Q: The target is aspartate kinase from Streptomyces: MEQAKITDIAQDRSEAKITLIGVPTKPSVTGQILRALAVSGLVVGTISQSTNRSADDRIDITFTVPNKLGWRAMTQLMNLRTAFDFDDVLFDDHIGRVSLRGFGMRADPGVLAKFCETLARHRISIDLITTSELQISAVCHDSRLTEAVRALSAAFQLPAVSEPKVPAELGR

The starting nanobody, numbered sequentially along its chain, is: QLQLVESGGGLVQAGGSLRLSCTASGSTSAELWFRQGPGKEREFVAVINLRLNKIYYVDSVKGRFTISRDNAKNTLYLQMNSLKSEDTAVYYCAALPPYRDEPLYWGKGTRVTVSS

In silico complex, binder last:
């Protein structure tokens, strides 16, 4: 059995979550929306699509952005609503991100299972989750982030928490 | 439903000052000002994020506009100084309630006209 090497845990409180409600399922619409955001210099983090419960021909798209850019993103998306024919934009700045970092994680499916089981034991809901060879990352409620980091540190026998650098950037 | 009522708009000469007010009917976690100039899209002006204790402004108003609030009156303010003709717009108060995954709630707007 191949084993992942887990090196550290990171946490990030500098993001917000945006959900586009009722985006048409036409093949090019999601790409056109993301292009419009990119032209405006908005950096999109984790992105997910889900079935819109109200209509068969629509999806909901959830993604993260830097919180300092979130209000500009909201304004832009509201202005684009008619052009791209989506129903609404939701904003959530009550999120935190915990990331388990290392190597070889896709070759060791037990790591993802243990990550999710650990958070479940602490009753911490996951909003978004991503995996790669180098990390497992989950978005949860920001009030639960410290507990999530501690639980995962204990479960994976890891030392002190890594924190992101404080940005020196202007708000927008 | 969270309701927002703006007031304080009017006609003012360039270089002058004006203070806008917005009263919210309930609790909020962030309170904002937007504006829409003639023939333009609505643009972000300022936010006071009560959860994070942070204030942000669009670059074009930094140093001239100040966002603040009176907690006892649940009232948001925008102090606008050194007004320019480019500041002519309908100004909208907006807010988020203290819950997850909320749309912005909007006031009906108050008109500001800056004469040269």

A: Every structure and every effect on binding described here is a computed prediction, not a measurement.

Q: The first step is Leu104Asn, at a binder leucine that rests against the target's Trp71 and Met74. What happens?

A: The variant is predicted to bind far worse than the start, and it has no reliable placement on the target. A small polar amide is probably a poor replacement for leucine against these hydrophobic side chains.

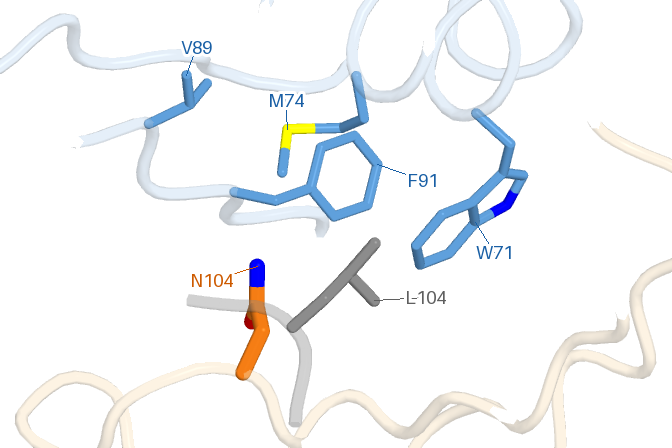
Leu104Asn overlaid on the earlier pose, with the old side chain gray, the new one orange, and target residues Trp71, Met74, Val89 and Phe91 blue. Throughout, dashed lines are the polar contacts of just the one model drawn; the text follows the consensus of the predictions, so the two can differ.

Q: What about Asn49Tyr/Leu52Phe/Leu96Thr/Leu104Tyr?

A: Beforehand, Asn49 hydrogen-bonds to target Asp93, Leu52 grazes target Asn67, and Leu96 and Leu104 cover the target's Trp71, Met74 and Phe91. Together the substitutions are expected to hurt greatly. No dependable pose emerges and none can be blamed alone, though disturbing two leucines on one hydrophobic patch is a plausible cause.

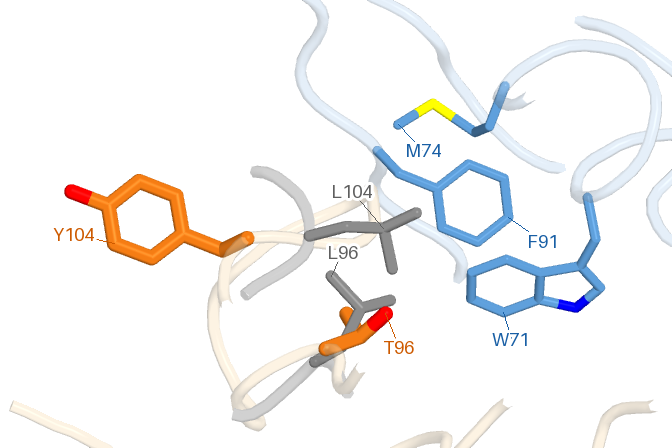
Leu104Tyr and Leu96Thr overlaid on the earlier pose, beside target Trp71, Met74 and Phe91.

Q: Binder Leu96 lies against the target's Trp71 and Phe91. How does Leu96Glu fare?

A: It is predicted to bind far worse, so the start remains the running best. The new contacts are uncertain, but burying a negative charge against two aromatic rings would likely be costly.

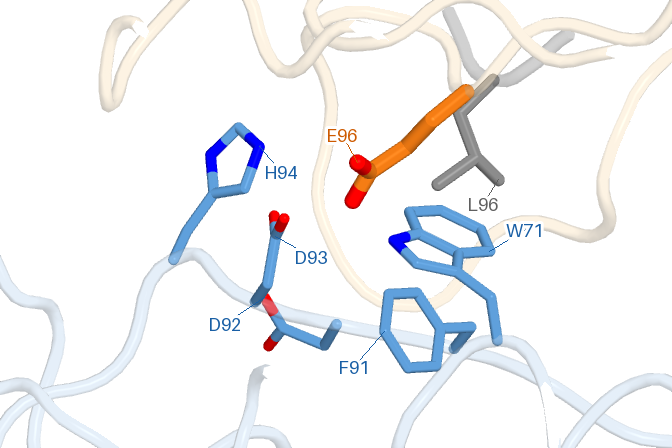
Leu96Glu with target Trp71, Phe91, Asp92, Asp93 and His94.

Q: And Pro103His, where the binder's proline leans on target Leu90?

A: This is expected to help, and it becomes the running best. His103 forms a hydrogen bond with Asp88 on a target strand. Proline's side chain cannot offer that bond, which may explain the gain.

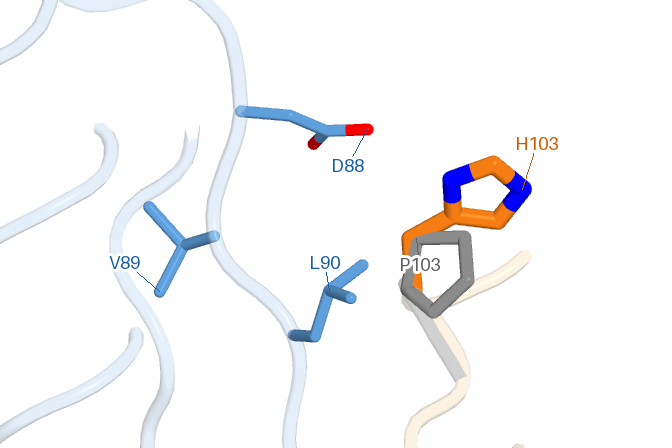
Pro103His beside target Asp88, Val89 and Leu90.

Q: With His103 in place, what does Val47Tyr do? That valine touches target Trp71.

A: The design is predicted to bind much worse than the running best and cannot be placed with confidence. The space beside the tryptophan may fit a compact side chain but not a tyrosine ring.

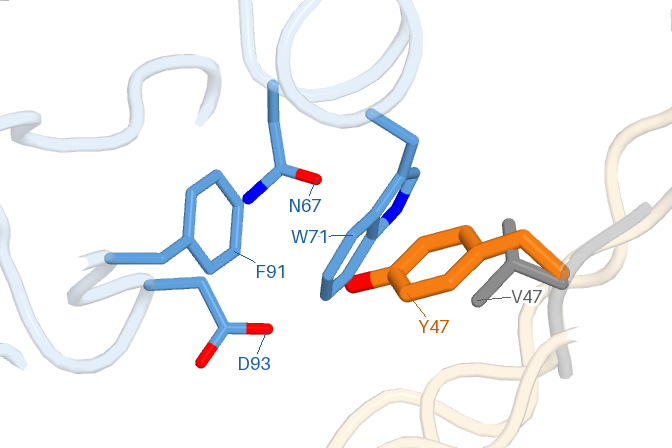
Val47Tyr overlaid on the earlier pose, with target Asn67, Trp71, Phe91 and Asp93.

Q: Next is Arg100Asn. What does the arginine contact, and what follows from replacing it?

A: Binder Arg100 makes salt bridges with the target's Asp92 and Asp127 and lies along its His94 and His141, although the target's positive Lys17 is close. The substitution is expected to hurt badly, leaving no trustworthy pose. Asparagine presumably lacks both the reach and the charge to engage the two aspartates.

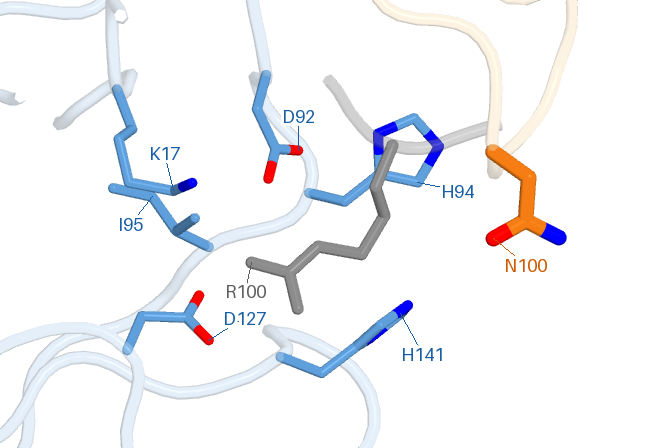
Arg100Asn overlaid on the earlier pose, among target Lys17, Asp92, His94, Asp127 and His141.

Q: Binder Leu52 only brushes target Asn67. What comes of Leu52Arg?

A: It is predicted to bind better, and Arg52 joins His103 in the running best. The arginine hydrogen-bonds to the backbone of target Arg13 and Glu15, rests on target Asn67 and Asp93, and forms a salt bridge with that aspartate. A long, positive hydrogen-bond donor seems to suit this polar area, which leucine hardly uses.

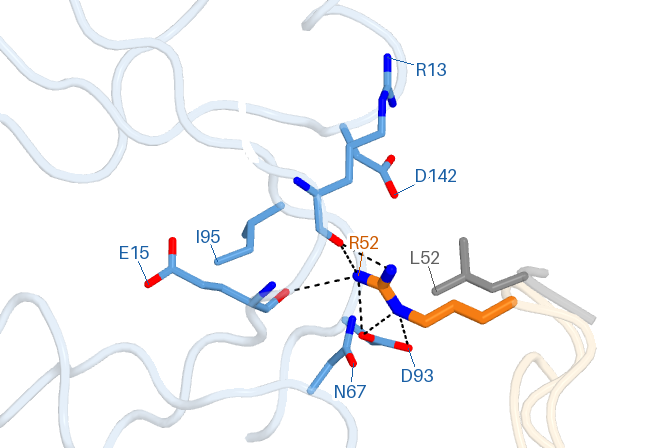
Leu52Arg with target Arg13, Glu15, Asn67, Asp93, Ile95 and Asp142.

Q: How does Asp101Gly compare with that design?

A: Binder Asp101 pairs with the charge of target Lys17, shares a backbone hydrogen bond with target Phe91, and touches target Leu90 and the like-charged Asp92. Glycine is expected to hurt. It only skims the target's Leu90, Phe91 and Asp92, with the salt bridge and backbone bond gone. Losing the charge and loosening the loop could both contribute.

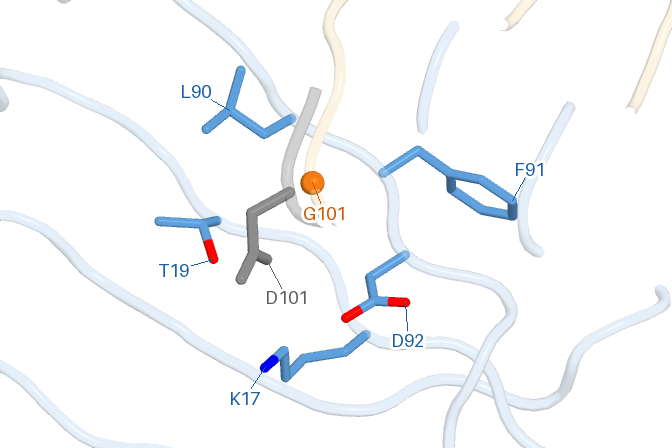
Asp101Gly near target Lys17, Thr19, Leu90, Phe91 and Asp92.

Q: Arg100Gly returns to the arginine that bridges target Asp92 and Asp127. What is the result?

A: This variant is predicted to bind far worse, with no convincing arrangement on the target. Glycine and asparagine both remove the long, positive side chain, which suggests that this acidic site depends on it.

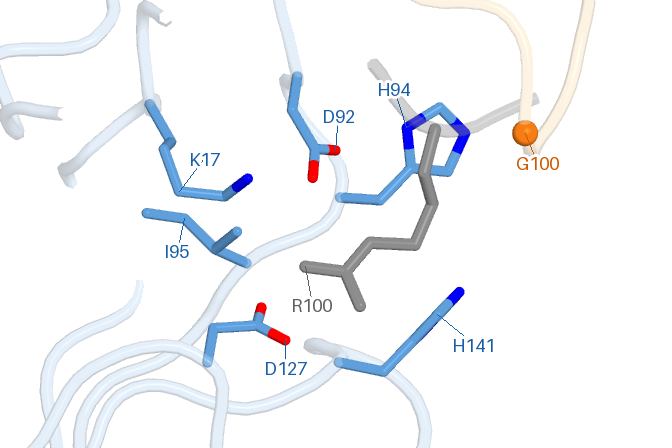
Arg100Gly overlaid on the earlier pose, with target Lys17, Asp92, His94, Asp127 and His141.

Q: What happens with Leu32Gly/Arg51Leu/Arg100Pro/Asp101Thr?

A: In the running best, Leu32 sits on target Trp71, while Arg51 hydrogen-bonds to target His94 and pairs with target Asp142. Arg100 and Asp101 hold their salt bridges to the target's Asp92, Asp127 and Lys17. The combination is expected to hurt severely, and its contacts cannot be assigned. Losing Arg100 might be enough, judging by the single substitutions, but this step does not separate the effects.

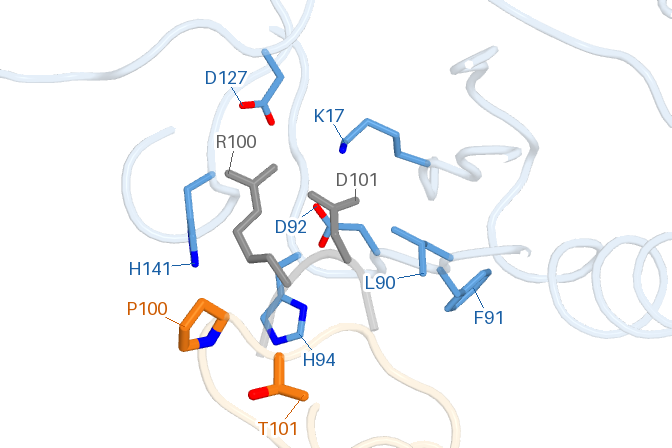
Arg100Pro and Asp101Thr overlaid on the earlier pose, near target Lys17, Leu90, Asp92, His94 and Asp127.

Q: And Leu32Gly/Arg51Ser/Pro98Lys/Asp101Ser?

A: Binder Leu32, Arg51 and Asp101 begin with those same contacts, and Pro98 lightly touches target His94. The variant is predicted to bind worse and is set aside. Gly32 and Lys98 make no lasting contact, Ser51 keeps a hydrogen bond to target His94, and Ser101 only grazes the aspartate's former partners.

Elsewhere, binder Phe34 meets target Trp71. Binder Arg52 shifts its salt bridge from target Asp93 to Asp142, and a backbone contact from target Glu15 to Ile95. These adjustments apparently fail to make up for the lost packing and charge pairs, though no one substitution can be singled out.

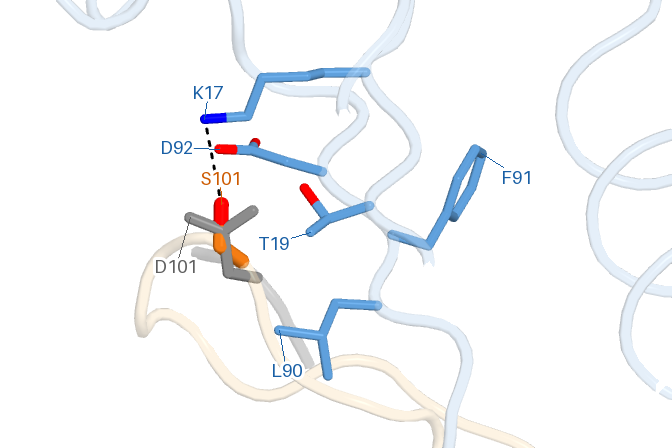
Asp101Ser beside target Lys17, Thr19, Leu90, Phe91 and Asp92.

Q: Leu32Arg changes only that binder leucine on target Trp71. How does it do?

A: It is expected to hurt a great deal, and no clear pose is found. A long, charged side chain probably fits poorly among the hydrophobic residues gathered around the tryptophan.

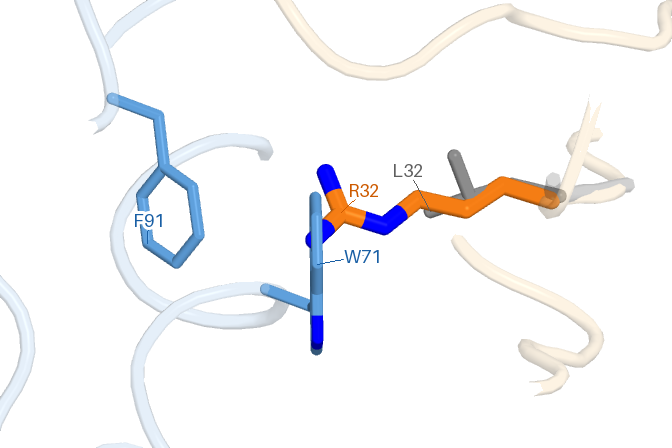
Leu32Arg overlaid on the earlier pose, next to target Trp71 and Phe91.

Q: What about Arg51Asn, at the arginine that engages target His94 and Asp142?

A: Predicted binding is about the same, so the running best keeps Arg51. Asn51 hydrogen-bonds to the backbone of target Asp93, as binder Arg52 now does too, and binder Glu41 gains a hydrogen bond to target Asn79. These bonds may offset the missing salt bridge.

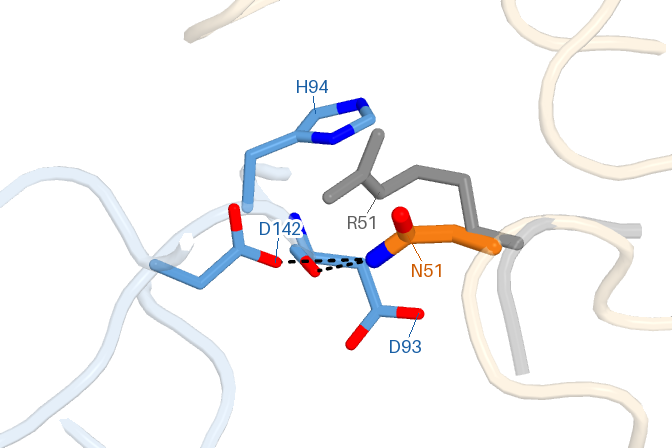
Arg51Asn with target Asp93, His94 and Asp142.

Q: Binder Tyr99 has only a glancing contact with target His94. What does Tyr99Asn do?

A: It is expected to make little difference and is not carried forward. Asparagine touches the histidine just as lightly, suggesting that the aromatic ring adds little to the interface.

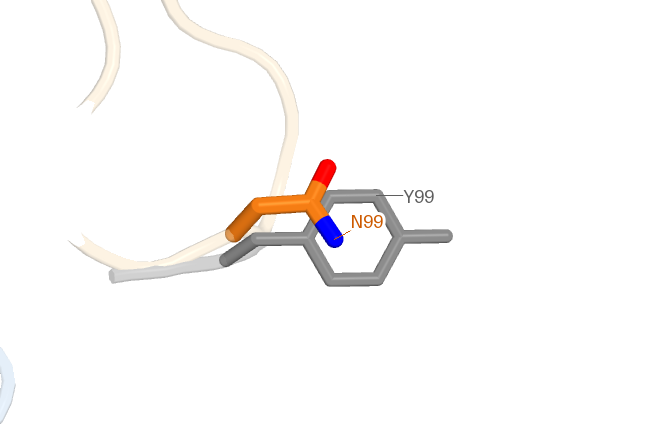
Tyr99Asn, with no target residue close enough to be drawn.

Q: How does Asn49Tyr/Lys54Ala/Leu96Ile/Glu102Val turn out?

A: Going in, Asn49 hydrogen-bonds to target Asp93, Lys54 has no stable contact, Leu96 lies on target Trp71 and Phe91, and Glu102 bonds backbone to backbone with that phenylalanine. The variant is predicted to bind better, and all four substitutions enter the running best.

Tyr49 fits against the target's Asn67, Trp71, Phe91 and Asp93, hydrogen-bonding to the tryptophan and to the asparagine's backbone. Ile96 and Val102 preserve the earlier contacts, and Ala54 stays unengaged. Binder Ser29 and Glu41 gain hydrogen bonds to target Asp93 and Asn79, respectively, while binder Ala30 leaves the tryptophan. Binder Arg52 trades its packing and salt bridge with target Asp93 for a bond to that residue's backbone.

The added packing of Tyr49 is a tempting explanation, but no variant isolates it, and it also appears in the second step's unfavorable combination.

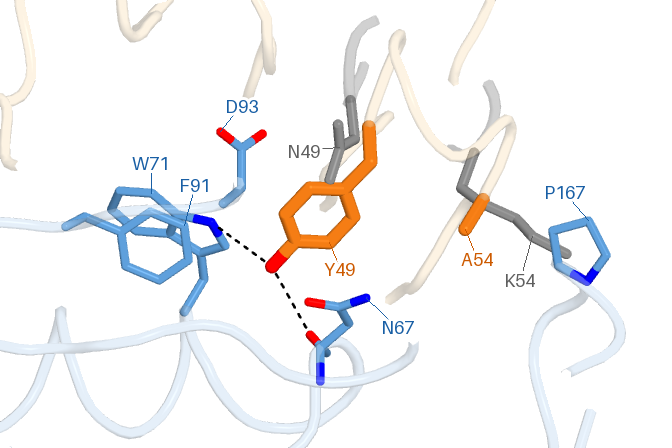
Asn49Tyr and Lys54Ala with target Asn67, Trp71, Phe91, Asp93 and Pro167.

Q: On that background, what does Tyr99Gly do at the tyrosine that skims target His94?

A: It is expected to hurt. The Gly99 backbone hydrogen-bonds to the histidine, but binder Ser29 loses its bond to target Asp93, and binder Phe34 comes off target Met78. The local contacts do not explain the decline. Since asparagine is tolerated here on the earlier background, glycine's flexibility may matter more than the loss of the ring.

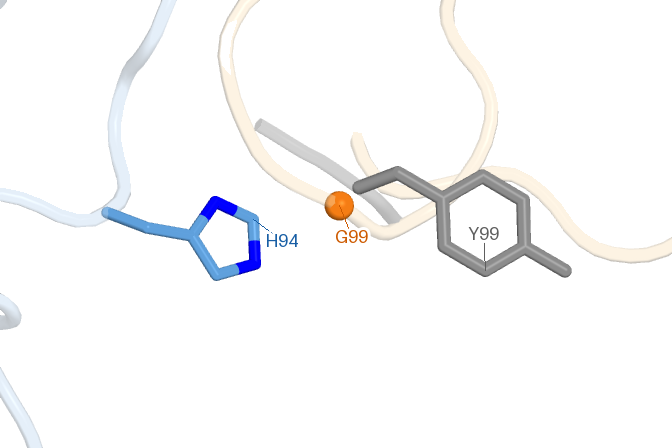
Tyr99Gly beside target His94.

Q: Which design ranks highest overall?

A: The one carrying Asn49Tyr/Leu52Arg/Lys54Ala/Leu96Ile/Glu102Val/Pro103His. It is predicted to bind far better than the start, with moderate confidence in the modelled interface.

Its sequence is: QLQLVESGGGLVQAGGSLRLSCTASGSTSAELWFRQGPGKEREFVAVIYLRRNAIYYVDSVKGRFTISRDNAKNTLYLQMNSLKSEDTAVYYCAAIPPYRDVHLYWGKGTRVTVSS

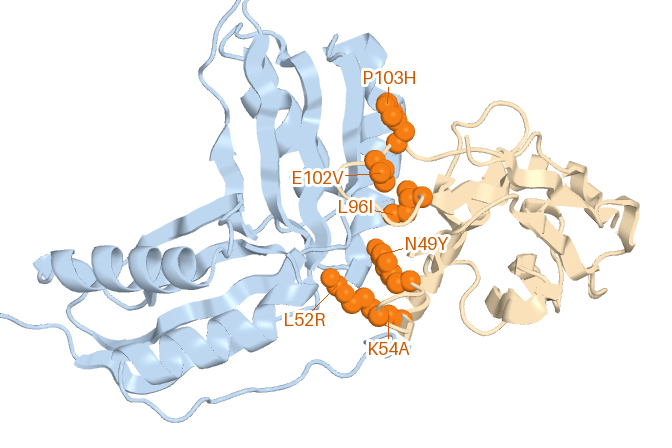
The whole final complex, with the target pale blue, the binder pale orange, and side chains that differ from the start as orange spheres.

Q: What does this target want from a binder?

A: The predictions favor hydrophobic cover for the target's helical Trp71 and nearby Phe91, supplied by binder Leu32, Phe34, Phe44, Val47, Leu104, and leucine or isoleucine at 96. Binder Tyr49 extends that cover in the best combination.

Beside this patch, they favor matched charges and hydrogen bonds: Arg100 for target Asp92 and Asp127, Asp101 for target Lys17, His103 for target Asp88, and Arg52 for the target's exposed backbone and neighboring aspartates. Binder position 102 contributes through its backbone, while 51 and 99 each tolerate asparagine.

They disfavor arginine at binder position 32, glutamate at 96, asparagine at 104, a bulky tyrosine at 47, glycine at 99 or 101, and giving up the arginine at 100.